# Nanobody substitutions against a Corynebacterium DUF3223 protein

A tryptophan at the start of a proline-rich loop marked the binding site on the target, a DUF3223 domain-containing protein from Corynebacterium. The site extended to a nearby helix and a strand histidine.

Target sequence: MTYHVGGIDFPTKKAATEHARSVLYRWPPKLPIHGPDAVFIRDLLTHHPFAEDKIGGGVHTVFIDFGDYGHRHFNVRRVDGTVDNFSIKQCVGALIESEGVA

Starting nanobody (VHH): EVQLVESGGGLVQAGGSLRLSCAASGFTVSNGYMYWYRQAPGKEREWVAAIDLDGNTYYADSVKGRFTISRDNSKNTVYLQMNSLKPEDTAVYYCNVGLERTPVGGGFYWGQGTQVTVSS

Backbone model:
């Protein structure tokens, strides 16, 4: 059984959450995430229950910022320059098991 | 094509200083987000310092006040000045660049790393 996100297979949703949290603390806040971590986070965002609204006209960058309570969260900067945040929990919670061999 | 070559690592006593250099080729350093990361044995790689396109600098809490990132556009080089070194700063230090929209394309590139060892 696996969950496939950004080219990585996870045996559980917990493993996917742990990977997302490692990315959250691996990058400086406010600056764009690059490389394979960016691929992973962009794909994770597509699983958000409100992904269409979060993505809008398209994703320019993903980055980390601080929320109202000082916790780190992922943010999307859209191609029109607007931003929004998105939750690891909501994205991972919406993952479905891979049909296998994708 | 894109290359980053770190240098300046070595063995130093606690309280000492080192300056690391990251010589870049294949892109102009002012057109990339430039980073220093480090990795101690058995640990995950961690971010240390960054300089953005506008020259604003950013530091991890563990190095604030002791380390300074800078760039010299005339030499296409980024530096990490490390002062008041502690044994816990012992790691391989990596230079890294994030490129978004350049004539040479986007990308994310690492150097080979330079060892810093701080003895007590």

Residues are numbered sequentially along each chain, not by an antibody scheme. All structures were computed, and changes in binding reflect how a structure prediction model rated each variant's interface, not measurements.

At the start, binder Y35 lay against target W27, P28 and H34, and hydrogen-bonded to H34 and the P32 backbone. Binder Y33, W47, Y58, A50, E100 and F108 also met this loop, while binder Y37 bonded to the backbone of target R26. Each step modified the parent, the best design up to that point.

## 1. V104->P

Binder V104, in CDR3, had no stable contact with the target. Replacing it with proline improved predicted binding, and the variant became the parent. P104 rested against target R42. Its ring probably offered a nonpolar surface to the arginine's aliphatic stem while stiffening the loop.

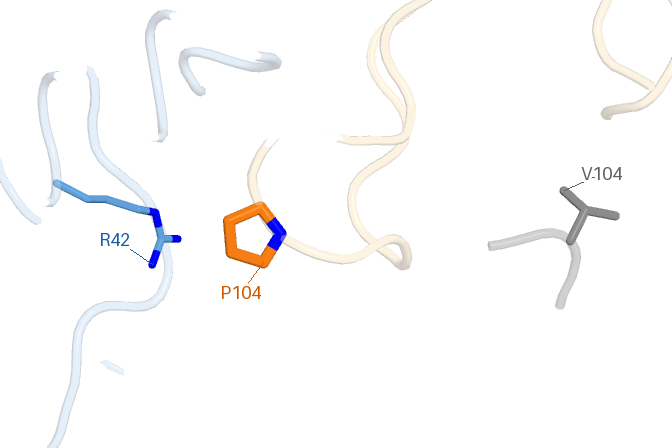
V104->P beside target R42, with the old side chain gray, the new one orange and the target blue. In every panel, a dashed line is a polar contact in that particular model; the text follows the consensus of the predictions, so the two can differ.

## 2. N96->L + R101->D

Neither N96 nor R101, both in CDR3, touched the target consistently. The modelled interface improved greatly, and both substitutions were kept. L96 packed against target W27, whereas D101 made no steady contact. Binder Y35 also reached target L31, and binder E100 gained a hydrogen bond to target H60. Leucine covering the indole ring was the likelier cause, although the charge reversal was not tested separately.

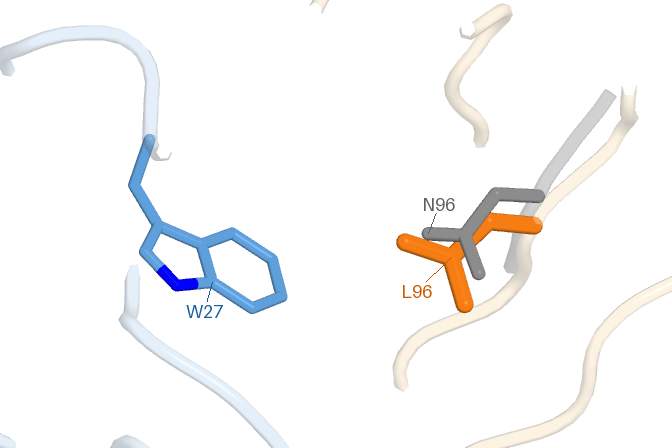
N96->L with target W27.

## 3. L96->N + G105->I + F108->Y

In the parent's CDR3, L96 contacted target W27, G105 grazed target G35 and V39, and F108 covered target W27, H34, G35 and P36. The predicted effect was strongly negative. I105 met target V39 and Y108 kept the phenylalanine's partners, but N96 lost target W27, and the contacts gained with target L31 and H60 disappeared. Exchanging a hydrophobic side chain for an amide at 96 plausibly explained the decline.

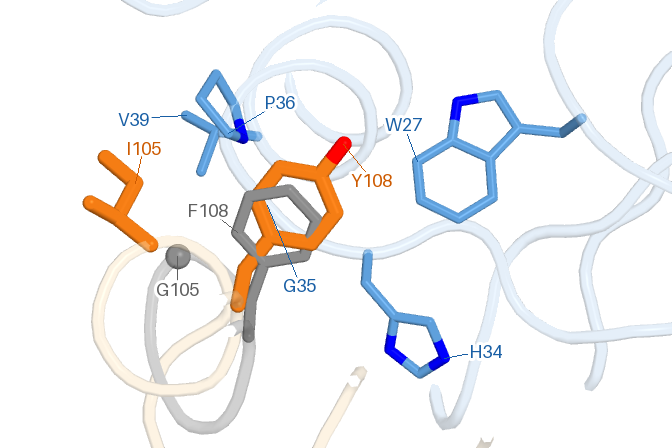
F108->Y and G105->I with target W27, H34, G35, P36 and V39.

## 4. A50->F + Y58->L + G105->T

In CDR2, A50 brushed target L31 and Y58 leaned on it; in CDR3, G105 skimmed target G35 and V39. Predicted binding was sharply reduced. No reliable pose emerged, so contacts could not explain the result. Crowding at 50 and loss of the aromatic face at 58 were both possible.

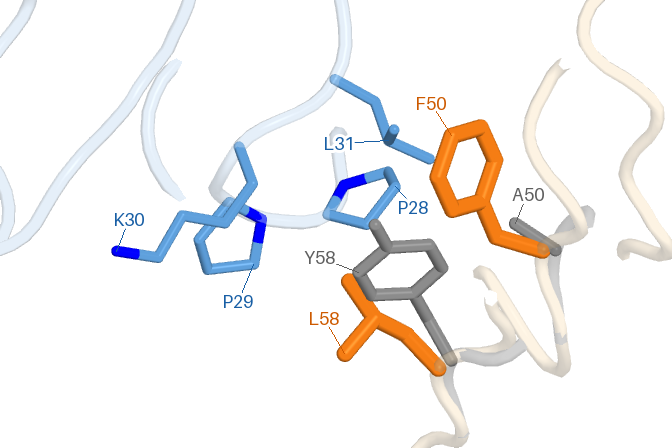
Y58->L and A50->F overlaid on the parent's pose, near target P28, P29, K30 and L31.

## 5. L96->N + E100->Q + F108->P

Binder L96 and F108 both touched target W27, with F108 also spanning target H34 to P36, while binder E100 hydrogen-bonded to target H60. The variant was far inferior by the score and could not be placed confidently. Removing both leucine and phenylalanine may have stripped away too much nonpolar surface.

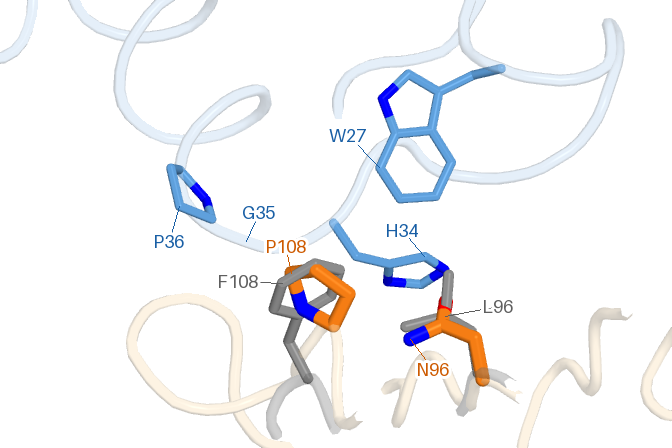
F108->P and L96->N overlaid on the parent's pose, with target W27, H34, G35 and P36.

## 6. L96->N + D101->Y + F108->Y

Binder D101 had no steady partner, whereas L96 and F108 adjoined target W27. The modelled interface deteriorated markedly. Y108 preserved the ring's contacts and Y101 found none, but N96 left target W27 and binder Y35 lost target L31. As in step 3, the missing leucine was the leading suspect.

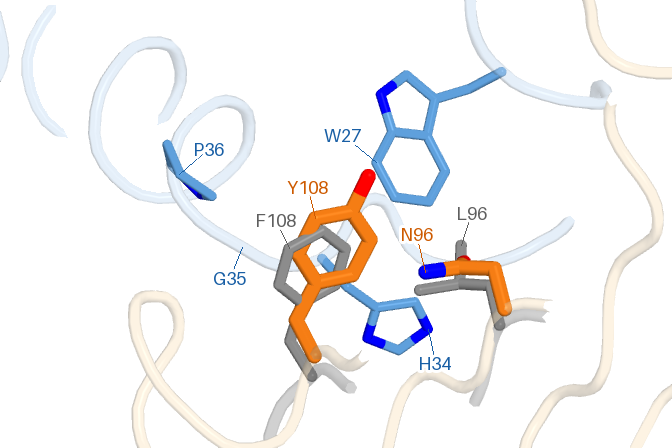
F108->Y and L96->N with target W27, H34, G35 and P36.

## 7. E100->D + G105->L

Binder E100 bonded to and lay against target H60, and G105 sat at the edge of target G35 and V39. Together, the substitutions were predicted to be harmful. L105 reached target V39, but D100 only grazed target H34, and binder P104 lost target R42. The shorter acid apparently could not reach H60 from this loop conformation.

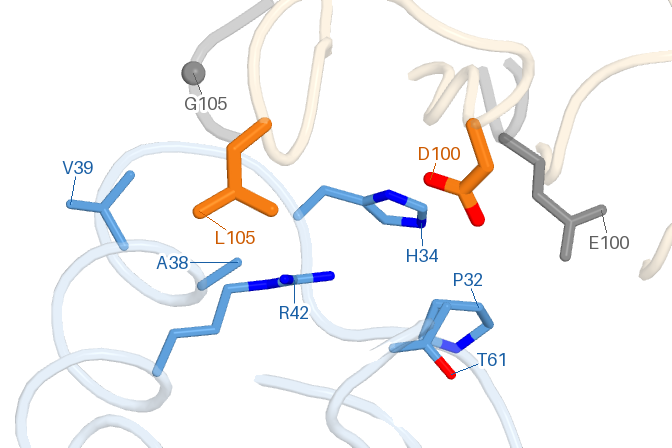
G105->L and E100->D with target P32, H34, A38, V39, R42 and T61.

## 8. Y33->S + F108->H

Y33, in CDR1, covered target L31, P32 and H34, while binder F108 covered target W27 and H34 to P36. Predicted binding was greatly reduced, and the pose became uncertain. Smaller, more polar side chains probably made poor replacements for the broad rings around target H34.

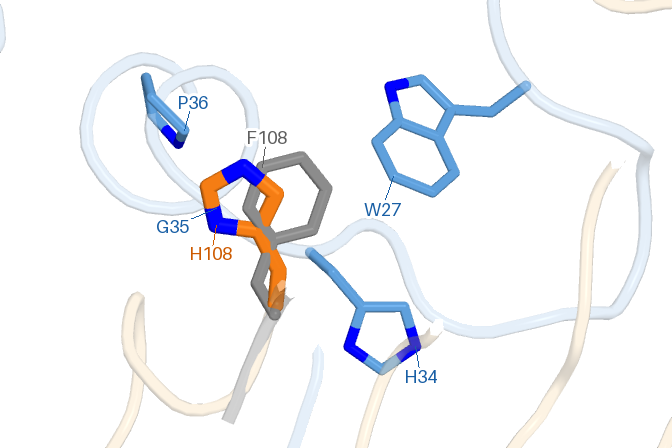
F108->H with target W27, H34, G35 and P36.

## 9. Y35->G + A50->L + F108->L

Y35, in CDR1, packed along the target loop and hydrogen-bonded to its P32 and H34. Binder A50 lightly touched target L31, and F108 lay over target W27 and H34 to P36. The predicted effect was severely negative, leaving no dependable pose. Deleting the central tyrosine side chain seemed the likeliest cause, though the other substitutions could have contributed.

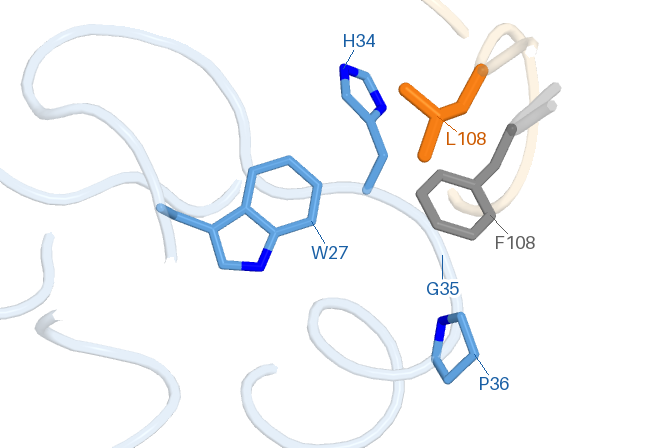
F108->L with target W27, H34, G35 and P36.

## 10. Y33->L + L96->N

Binder Y33 rested on target L31, P32 and H34, and binder L96 on target W27. By the score, this pair was much inferior to the parent. The model settled on no clear pose, and because L96->N had accompanied earlier losses, the cost of leucine at 33 remained unknown.

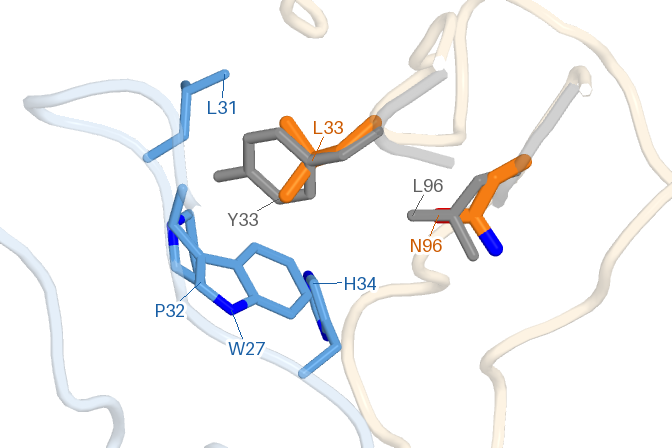
Y33->L and L96->N with target W27, L31, P32 and H34.

## 11. G105->L

Binder G105, in marginal contact with target G35 and V39, was changed alone. Predicted binding was reduced. L105 pressed against target G35, but binder E100 lost its hydrogen bond to target H60. In this parent, accommodating leucine probably shifted CDR3, which could also account for step 7.

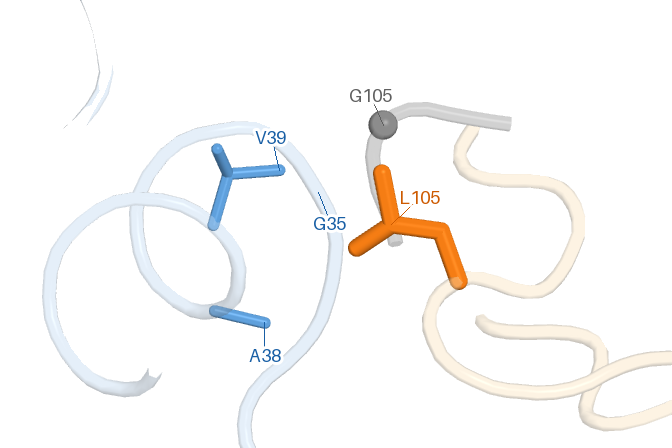
G105->L with target G35, A38 and V39.

## 12. G98->L

G98, in CDR3, just reached target H34. Leucine here was predicted to be very harmful, and no trustworthy pose resulted. With binder aromatics already surrounding that histidine, there was probably no room for a bulky side chain; the backbone may also have needed glycine's flexibility.

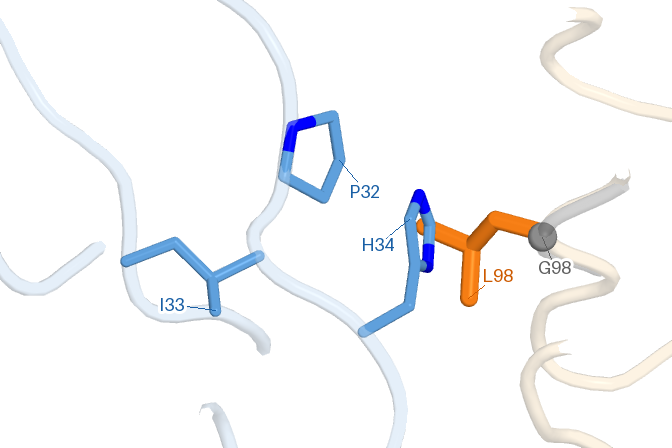
G98->L overlaid on the parent's pose, near target P32, I33 and H34.

## 13. L96->M + G98->D + G105->L

Binder L96 contacted target W27, G98 bordered target H34, and G105 bordered target G35 and V39. The modelled interface deteriorated severely, with no well-defined pose. Burying a charge at 98 was a plausible cause, consistent with step 12, so methionine at 96 could not be judged.

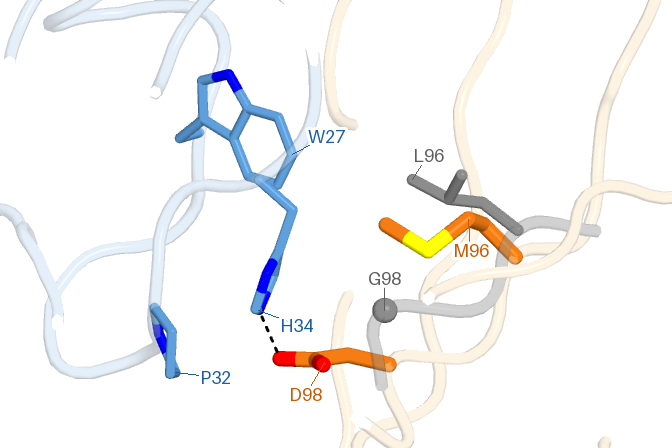
G98->D and L96->M with target W27, P32 and H34.

## 14. T102->P + G105->L + F108->Y

The parent was still that of step 2. Its T102 lacked a steady contact, G105 grazed target G35 and V39, and F108 covered target W27 and H34 to P36. The predicted effect was positive, and all three substitutions were carried forward.

L105 packed against target V39 and R42, and Y108 retained the ring's partners. Binder P104 exchanged packing against target R42 for a backbone hydrogen bond to it, while E100 lost its bond to target H60. P102 made no steady contact but may have shaped the loop to accommodate leucine.

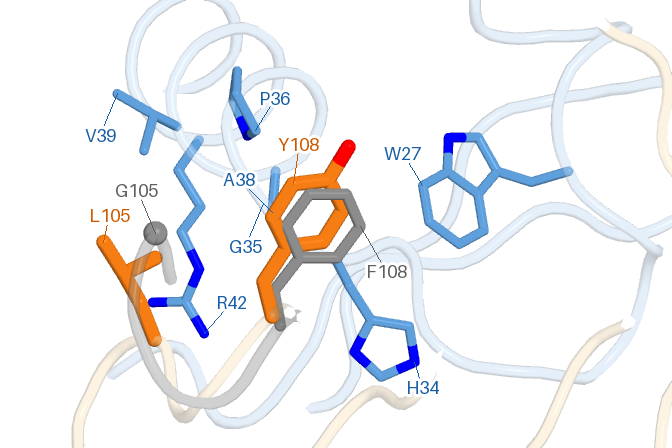
F108->Y and G105->L with target W27, H34 to P36, A38, V39 and R42.

## 15. L105->G

Binder L105, lying against target V39 and R42, was returned to glycine. The reversion reduced predicted binding, so leucine stayed. G105 held no stable contact, and the bond from the binder P104 backbone to target R42 vanished. Leucine was thus favored alongside P102 and Y108 despite its cost in step 11, suggesting that its value depended on the surrounding loop.

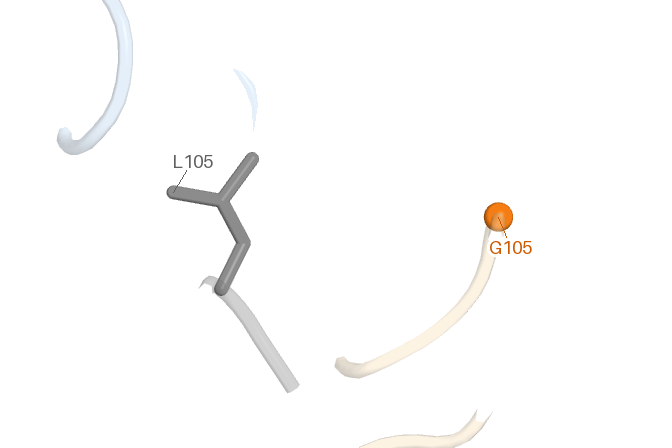
L105->G, with no target residue close enough to be drawn.

## 16. E100->D + P103->R + G106->Y

In CDR3, E100 now only brushed target H60, and P103 and G106 had no steady partners. The modelled interface improved, and the variant became the parent.

D100 hydrogen-bonded to target H60. Binder P102 packed against that histidine and bonded through its backbone to target R42, while the backbones of binder P104 and target G35 formed a hydrogen bond. In exchange, P104 lost its bond to target R42, L105 left that arginine, and Y108 left target W27. R103 and Y106 made no steady contacts but may have reshaped the loop, letting aspartate reach where it had not in step 7.

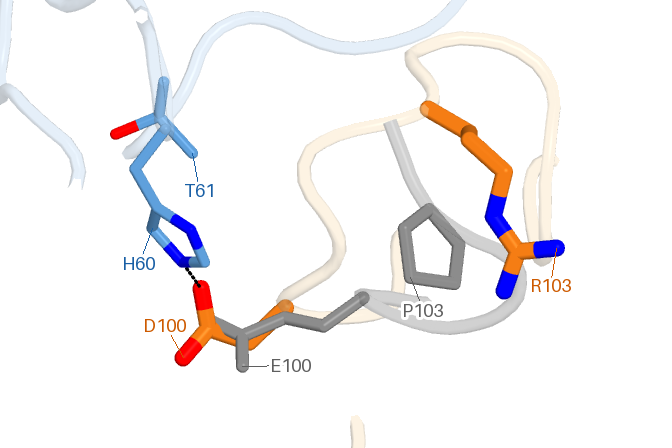
E100->D and P103->R with target H60 and T61.

## The resulting design

Step 16 gave the best design, far superior to the start in predicted binding. It carried N96->L + E100->D + R101->D + T102->P + P103->R + V104->P + G105->L + G106->Y + F108->Y.

Final sequence: EVQLVESGGGLVQAGGSLRLSCAASGFTVSNGYMYWYRQAPGKEREWVAAIDLDGNTYYADSVKGRFTISRDNSKNTVYLQMNSLKPEDTAVYYCLVGLDDPRPLYGYYWGQGTQVTVSS

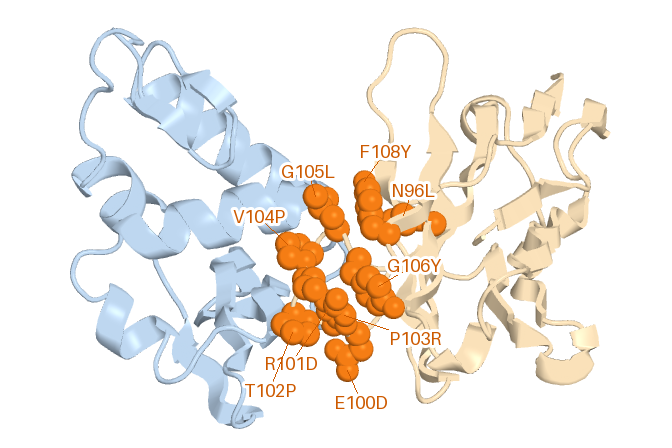
The final complex, with the target pale blue, the binder pale orange and the substituted side chains as orange spheres.

## What the target favored

The predictions favored aromatic cover for the target loop from W27 to P36. Binder Y33, Y35, W47, Y58 and phenylalanine or tyrosine at 108 supplied it, with hydrogen bonds from Y35 and Y37. The better designs also had leucine at binder 96 against target W27 and kept glycine at 98 beside target H34.

Toward the target helix and H60, the predictions favored proline at binder 104 and a combination of proline at 102, leucine at 105 and aspartate at 100, the last two apparently needing a suitably shaped loop. They argued against bulk at 98 and, on evidence from combined substitutions only, against asparagine at 96 or smaller replacements for the interface aromatics.